An antibody Fv against streptococcal DNA polymerase III subunit delta

The starting design is an antibody Fv that sits against a largely helical surface of DNA polymerase III subunit delta from Streptococcus, possibly a single domain of that protein. All structures and binding outcomes described here are computed predictions, not measurements.

Target: MVNQASFWTLVDESERLLTWLLAKKKESYLQVAKLASLVDDKEKQDQVLRILEVLCGQDLLQARIRQILQDLLEARKMWQANVSFQNAMEYLVLKEI

Starting design: VH: EVQLVESGGGLVQPGGSLRLSCAASGYIAFSFRTHWVRQAPGKGLEWIGGIHSGFGEVIFSPKFKGRFTISADTSKNTAYLQMNSLRAEDTAVYYCARYDPDTYKLYWGQGTLVTVSS VL: DIQMTQSPSSLSASVGDRVTITCRASSSDSRYRLHWYQQKPGKAPKLLIYSANNLQSGVPSRFSGSRSGTDFTLTISSLQPEDFATYYCQQYRRNLLWSTFGQGTKVEIK

Predicted starting complex, target first:
């Protein structure tokens, strides 16, 4: 069973990353490092990617959020092709800020 | 600035039901958490429960489990509080509050009055 | 189950007094956020202090917050006529969907 406190920690930090990406903050790189430090295996990394995708999917009225989701899906493809989670997520930040 | 507007309050008899709505008039990016809080006349603030609308997860204060349900419609940017089997002690002003993950703050509505009386 | 104990429940003070209000949390978990609100009759609560010691924009600097362990303090350094109101603490755990309020402190004119 998934630990609810652990899941909601990832949700909270993911929401913050998305708000900072939308605001084009360079601090988004620090938030990626934070998320990467919380997920040390592929199952947890996939969980963060799913959280980010779900959160973007609930808020698609803005073109910027649709663009973030597209870049996130690209980062997932990179990660599936064995780019490290942190490097794939930094690519997302680079594309968005 | 974001404004929250509660609606659906009014006079209802004991045993009745009401559905309150909490509509946001502005956009808060990635703000999925809505809380319901009530305040009985002359009493303090009482947290009822909250919802994360992105995942549909609802948590209630232990006092309120059973008679109340919380839901959301993200396409309408609206959260709901369904209240059933209402009692006189449920008479209160009902507020909604919306969490902003950037600032950690809650934005509050103006409140809607529910009166449960014969 | 999070409990907040707010004290005092009421106090009387004169304009210019230093006023101190305390909330004690049942847990010292650092993931909790504590907020202070001011409420006047017929109005929604107004945020004063967020995350224990951060002054909300537009709030006068006579308001301050502090923390020592599980004890949180709201201070009004020099009470003004518009500060007669009821004050609430709120504890919010941002990594859970949980919140709770203190019982409130009514600040009345002496």

HC and LC mark the binder's heavy and light chains, each numbered sequentially, and unmarked residues belong to the target. HC Phe30 and HC Phe55 cover hydrophobic patches around Leu18 and Trp8, respectively. HC Arg33 and LC Arg94 face an acidic stretch formed by Asp12, Glu13 and Glu15, while CDR-H3 reaches across Arg16 toward Trp20 and Lys25. Each step mutates the best design so far, called the parent, and is compared with it.

Step 1 is HC Thr103Phe, at a CDR-H3 position with no steady target contact. The mutation is predicted to have essentially no effect on binding, and the parent stays. The phenylalanine finds no steady partner either, which probably explains the indifference, although neighboring HC Asp102 now packs against Thr19.

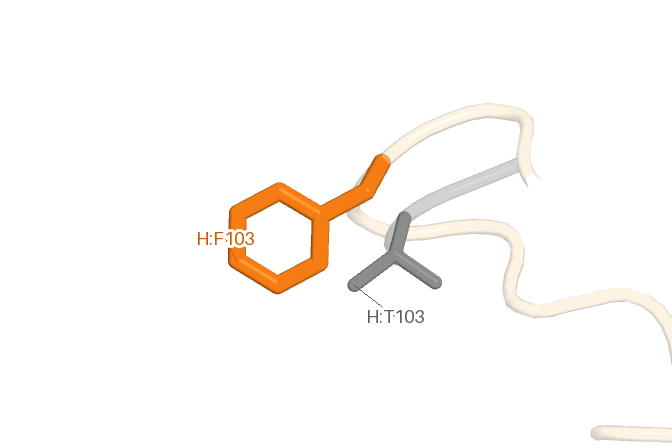
HC Thr103Phe, with no target residue near enough to draw; close-ups show the old side chain in gray, the new one in orange and target residues in blue. Each close-up shows one of several predicted models, with close polar atoms joined by dashes; a bond that most other predictions lack is treated as absent in the text.

Step 2, HC Arg33Trp, replaces a CDR-H1 arginine that forms salt bridges with Asp12 and Glu15. For this variant, predicted affinity declines sharply, and it is dropped. The model cannot place the antibody with confidence, so there are no new contacts to read. A bulky, neutral ring likely makes a poor substitute for a positive charge between carboxylates.

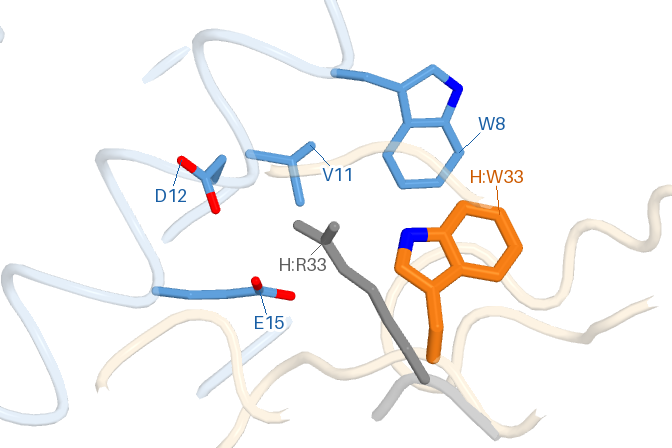
HC Arg33Trp overlaid on the parent's pose, with Trp8, Val11, Asp12 and Glu15.

Step 3 combines HC Phe55Ile + Pro101Asp. The CDR-H2 phenylalanine lies against Phe7, Trp8, Val11, Ile51, Val54 and Leu55, and the CDR-H3 proline rests on Glu15. With the pair introduced, computed affinity falls steeply, so neither is kept. No reliable pose emerges. Isoleucine may underfill the hydrophobic patch and aspartate may repel Glu15, but their effects cannot be separated.

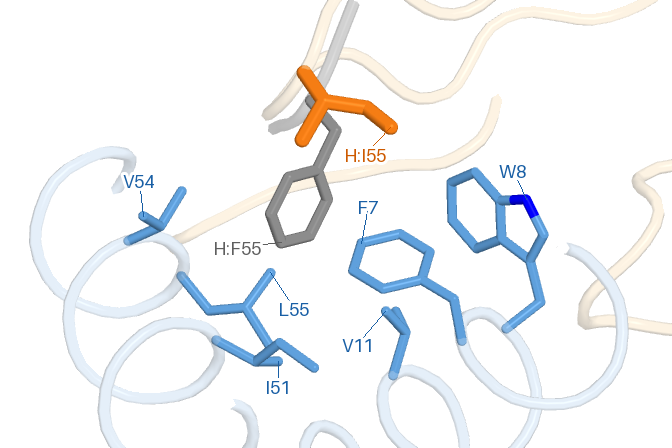
HC Phe55Ile overlaid on the parent's pose, with Phe7, Trp8, Val11, Ile51, Val54 and Leu55.

Step 4 is HC Phe30Leu, in CDR-H1, where the ring contacts Leu18, Thr19, Leu22 and Ile65. For this variant, modelled binding deteriorates greatly, and the parent is retained. The docking becomes uncertain. Leucine is still hydrophobic, so the patch probably needs the size and flat face of the ring as well.

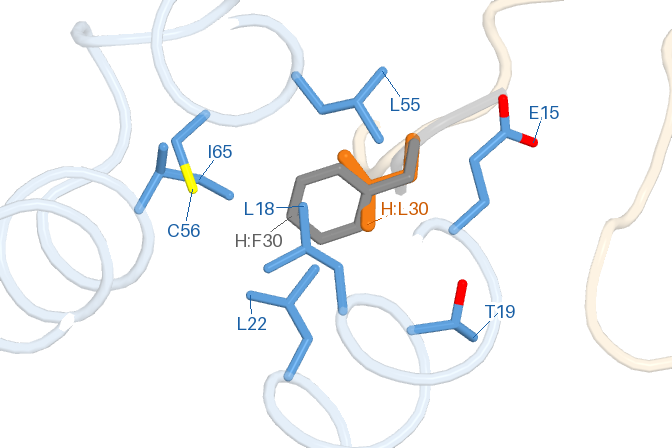
HC Phe30Leu among target residues including Leu18, Thr19, Leu22 and Ile65.

Step 5, LC Arg94Leu, changes a CDR-L3 arginine that packs on Asp12 and forms salt bridges with Asp12 and Glu13, while lying near the like charge of Arg16. The mutation greatly weakens predicted binding and is set aside. No dependable pose remains. The salt bridges appear to be worth much more than any relief from repulsion by Arg16.

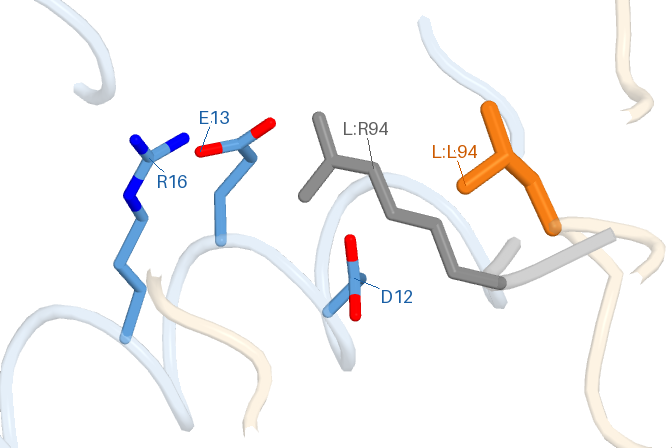
LC Arg94Leu beside Asp12, Glu13 and Arg16.

Step 6, LC Arg94Tyr, replaces the same partner of Asp12 and Glu13 with an aromatic residue. Expected affinity again declines sharply, leaving the parent in place. This complex is also unresolved. Tyrosine offers length and a hydrogen-bonding group but, like leucine, no charge, which suggests that charge is what this position supplies.

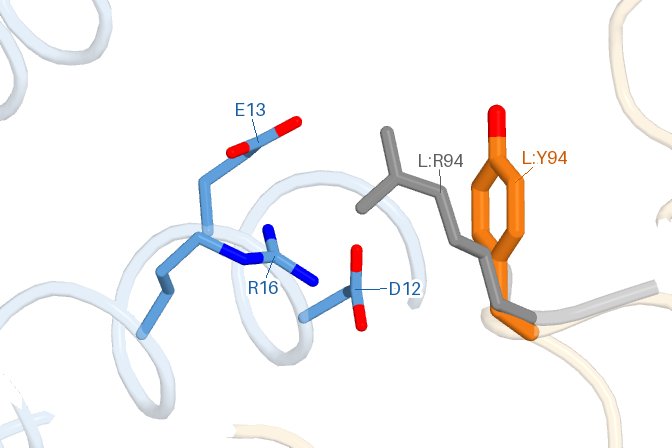
LC Arg94Tyr overlaid on the parent's pose, with Asp12, Glu13 and Arg16.

Step 7 is HC Ala29Gln, at a CDR-H1 residue that only grazes Thr19 and Leu22. With glutamine introduced, predicted affinity falls a long way, and the mutation is discarded. There is no trustworthy pose, and the faint original contacts do not explain the loss. A long polar side chain may disturb the loop next to HC Phe30.

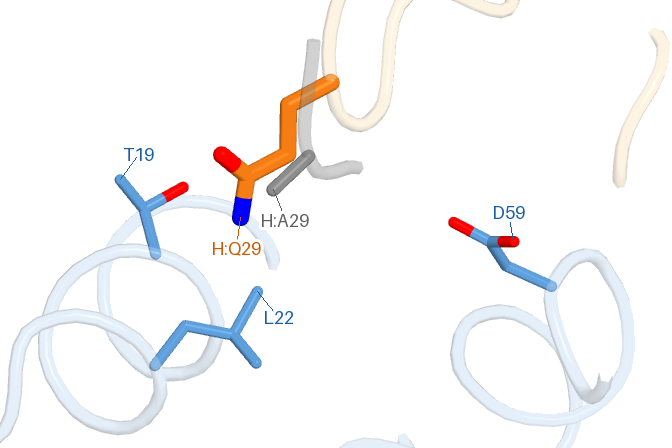
HC Ala29Gln near Thr19, Leu22 and Asp59.

Step 8, HC Pro101Ser, changes the proline resting on Glu15, this time alone. Binding persists about unchanged in the model, so the parent stays. Serine keeps the Glu15 contact, hydrogen bonds to Thr19 and makes a backbone hydrogen bond with Arg16. HC Phe32 gains contact with Glu15, while HC Phe30 loses Thr19. The gains may simply offset the lost packing and loop rigidity.

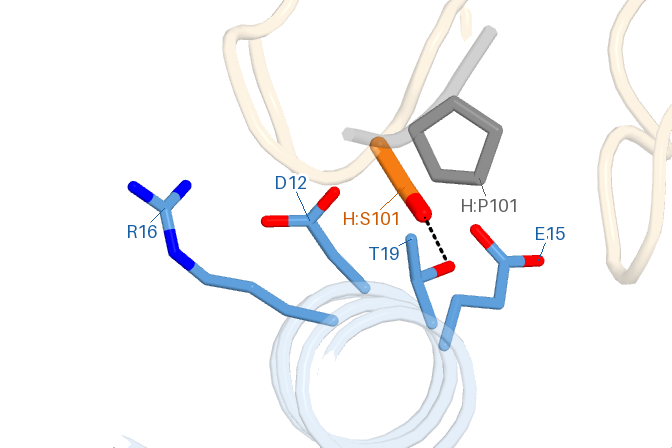
HC Pro101Ser with Asp12, Glu15, Arg16 and Thr19.

Step 9 is HC Phe30Val, returning to the ring that covers Leu18, Thr19, Leu22 and Ile65. The mutation is predicted to weaken binding severely and is not kept. As with leucine, the model finds no convincing placement. Both results suggest that a smaller aliphatic side chain leaves too much of this patch uncovered.

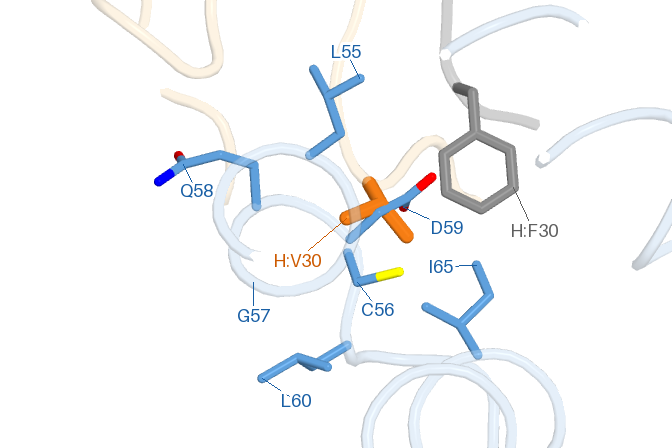
HC Phe30Val overlaid on the parent's pose, with target residues including Leu55, Cys56, Gln58 and Ile65.

Step 10, HC Tyr99Ser, shortens a CDR-H3 residue that brushes Asp12, Glu15 and Arg16. For this variant, computed affinity holds steady, and the parent is unchanged. Serine has no steady target contact. HC Asp102 gains a salt bridge and a backbone hydrogen bond with Arg16, while LC Arg94 loses its packing on Asp12 and LC Asn95 its hydrogen bond to Thr9. These shifts plausibly cancel.

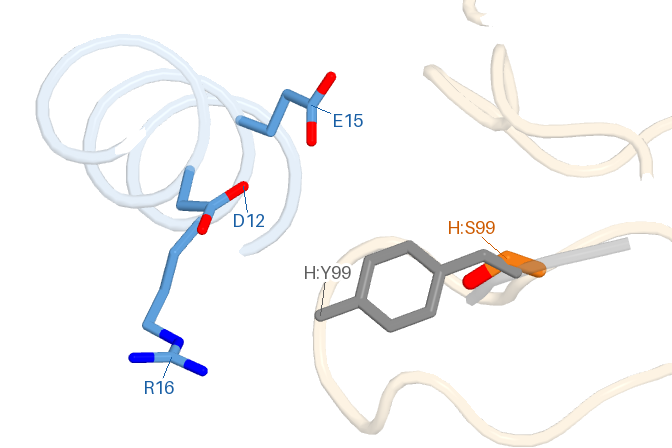
HC Tyr99Ser near Asp12, Glu15 and Arg16.

Step 11 is HC Gly54Ala, in CDR-H2, where glycine makes only slight contact with Val54 and Gln58. With alanine introduced, predicted affinity rises, and this design becomes the parent. The alanine packs against Gln58, although LC Asn95 loses its hydrogen bond to Thr9. The added methyl probably fills a small gap and may steady the loop carrying HC Phe55.

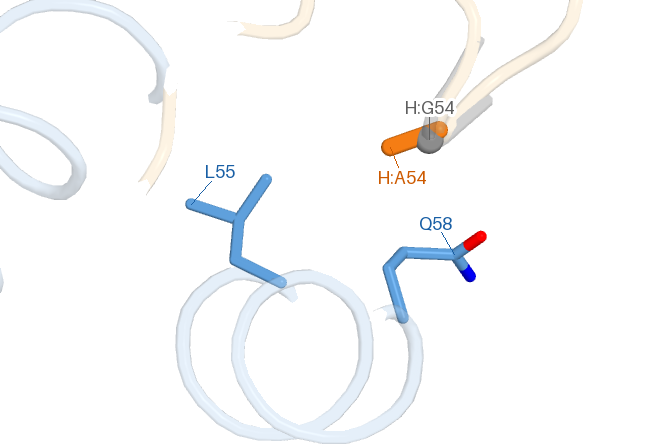
HC Gly54Ala beside Leu55 and Gln58.

Step 12 combines HC Thr103Phe + Tyr104Arg in CDR-H3. The threonine has no steady partner, while the tyrosine packs against Arg16 and hydrogen bonds to it. For this variant, modelled binding improves greatly, and both mutations enter the parent. HC Arg104 forms salt bridges with Asp12 and Glu13 and still packs on Arg16 despite their like charges, whereas HC Phe103 only skims Arg16. HC Asp102 gains a backbone hydrogen bond with Arg16, and LC Arg94 is no longer close to Arg16 or Lys34. Since HC Thr103Phe alone changed little in step 1, the new salt bridges are the likelier cause, though the arginine is not tested alone.

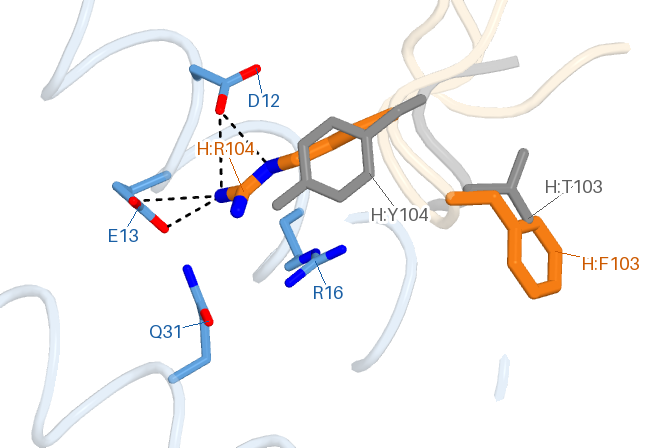
HC Thr103Phe + Tyr104Arg with Asp12, Glu13, Arg16 and Gln31.

Step 13 is HC Pro101Lys, at a proline that now packs on both Glu15 and Thr19. The mutation greatly weakens predicted binding and is dropped. Lysine makes no salt bridge with Glu15 and only brushes Arg16 and Thr19. HC Phe30 loses Thr19 and Leu55, HC Tyr99 loses a hydrogen bond to Asp12, and LC Arg94 is near Arg16 again, though LC Asn95 gains packing on Trp8. Given that serine was tolerated, the site probably lacks room for a long cation next to Arg16.

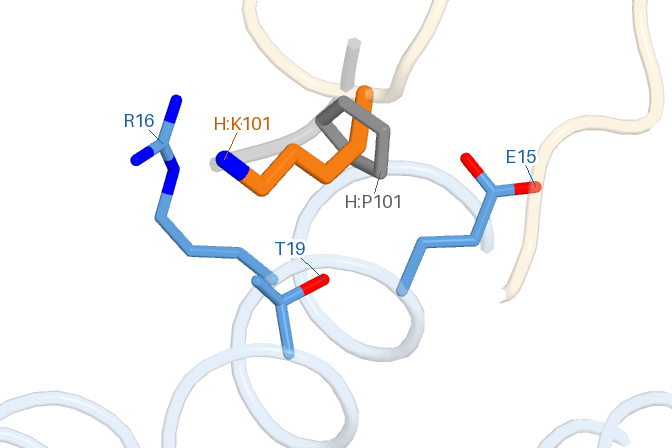
HC Pro101Lys with Glu15, Arg16 and Thr19.

Step 14 combines HC Phe32Lys + Ala54Val + Asp102Glu. The phenylalanine contacts Leu55 and Gln58, and the alanine contacts Gln58. The aspartate has a salt bridge with Lys25, a hydrogen bond to Trp20 and a backbone hydrogen bond with Arg16. For this variant, predicted affinity holds steady, so none is carried forward. HC Lys32 trades its packing for a salt bridge with Asp59, and HC Val54 stays on Gln58. HC Glu102 keeps the Arg16 and Lys25 interactions and packs on Thr19 and Trp20, without the Trp20 hydrogen bond. HC Tyr27 loses Gln62. Gains and losses may be masking one another.

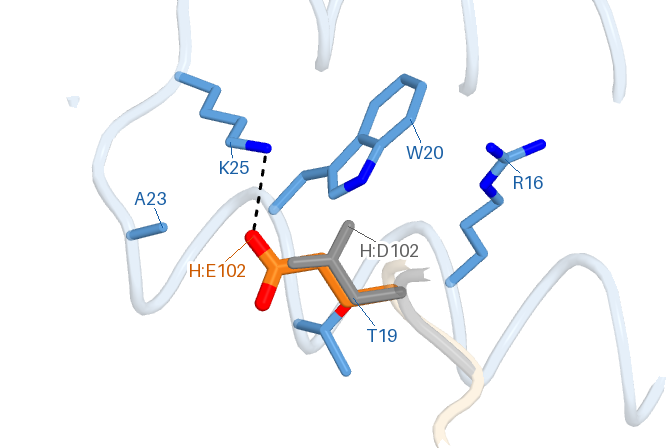
HC Asp102Glu with Arg16, Thr19, Trp20, Ala23 and Lys25.

Step 15 combines HC Ala29Pro + HC Asp102Glu + LC Arg31Asp. The alanine grazes Thr19 and Leu22, the aspartate binds Arg16, Trp20 and Lys25, and the CDR-L1 arginine just reaches Ala5. With these introduced, computed affinity rises, and the variant becomes the parent. HC Pro29 packs on Leu22, where its compact, nonpolar ring may fit better than glutamine did. HC Glu102 keeps all the aspartate's interactions and adds packing on Thr19 and Trp20. LC Asp31 hydrogen bonds to Thr9, while HC Phe55 loses Leu55. Each mutation adds contact, and none can be credited alone.

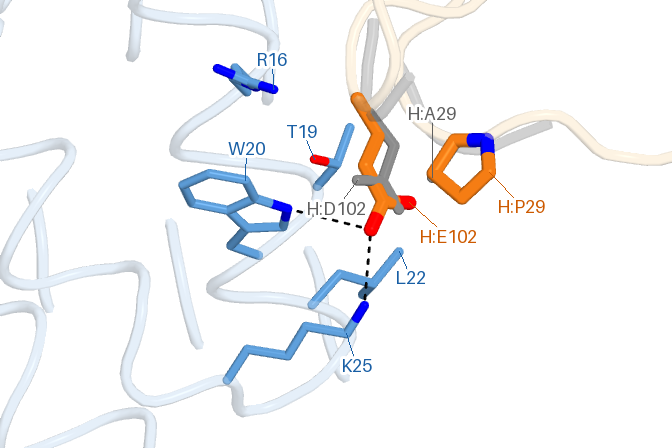
HC Ala29Pro + Asp102Glu with Arg16, Thr19, Trp20, Leu22 and Lys25.

Step 16 combines HC Phe32Tyr + Arg33Gln + Glu57Ile. In the parent, these residues respectively pack on Leu55 and Gln58, form a salt bridge with Glu15, and lie against Trp8. For this variant, modelled binding deteriorates sharply, and the parent stands. The pose is too uncertain to assign contacts. Losing the charge of HC Arg33 would fit step 2, but the other mutations may contribute.

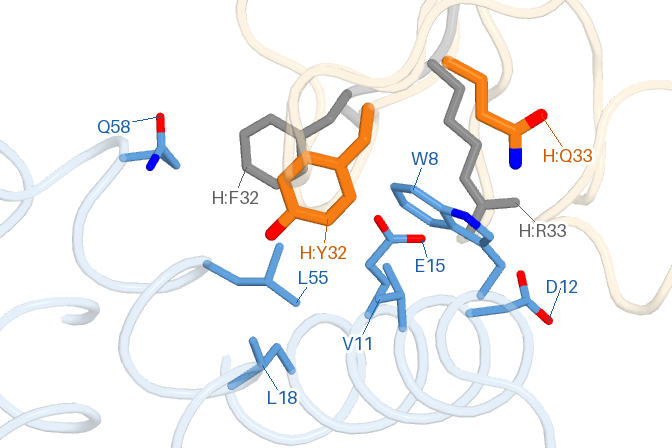
HC Phe32Tyr + Arg33Gln overlaid on the parent's pose, with target residues including Asp12, Glu15, Leu55 and Gln58.

The best design overall comes from step 15 and carries HC Ala29Pro + Gly54Ala + Asp102Glu + Thr103Phe + Tyr104Arg together with LC Arg31Asp. It is predicted to bind far better than the starting design, with a confidently modelled interface.

Final design: VH: EVQLVESGGGLVQPGGSLRLSCAASGYIPFSFRTHWVRQAPGKGLEWIGGIHSAFGEVIFSPKFKGRFTISADTSKNTAYLQMNSLRAEDTAVYYCARYDPEFRKLYWGQGTLVTVSS VL: DIQMTQSPSSLSASVGDRVTITCRASSSDSDYRLHWYQQKPGKAPKLLIYSANNLQSGVPSRFSGSRSGTDFTLTISSLQPEDFATYYCQQYRRNLLWSTFGQGTKVEIK

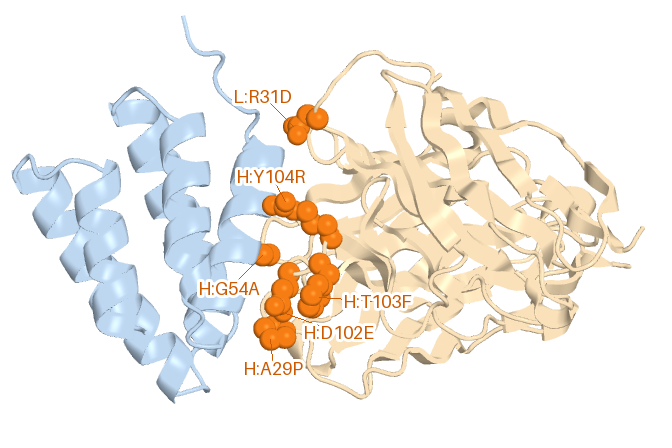
The whole final complex, with the target in pale blue, the binder in pale orange and side chains that differ from the start as orange spheres.

Against this target, the predictions favor positive charge along the acidic stretch, with HC Arg33 facing Glu15 and both LC Arg94 and HC Arg104 facing Asp12 and Glu13. They favor a large aromatic residue at HC position 30, over Leu18, Leu22 and Ile65, and probably another at HC position 55, over Phe7, Trp8 and Val11, though the latter was changed only in combination.

Around those anchors, the preferred design has compact residues at HC positions 29, 54 and 101, an acid at HC position 102 reaching Trp20 and Lys25, and a hydrogen-bond partner for Thr9 at LC position 31. HC positions 99 and 103 tolerate the substitutions tried. The predictions argue against neutralizing HC Arg33 or LC Arg94, shrinking HC Phe30, or placing a long polar or charged side chain at HC position 29 or 101.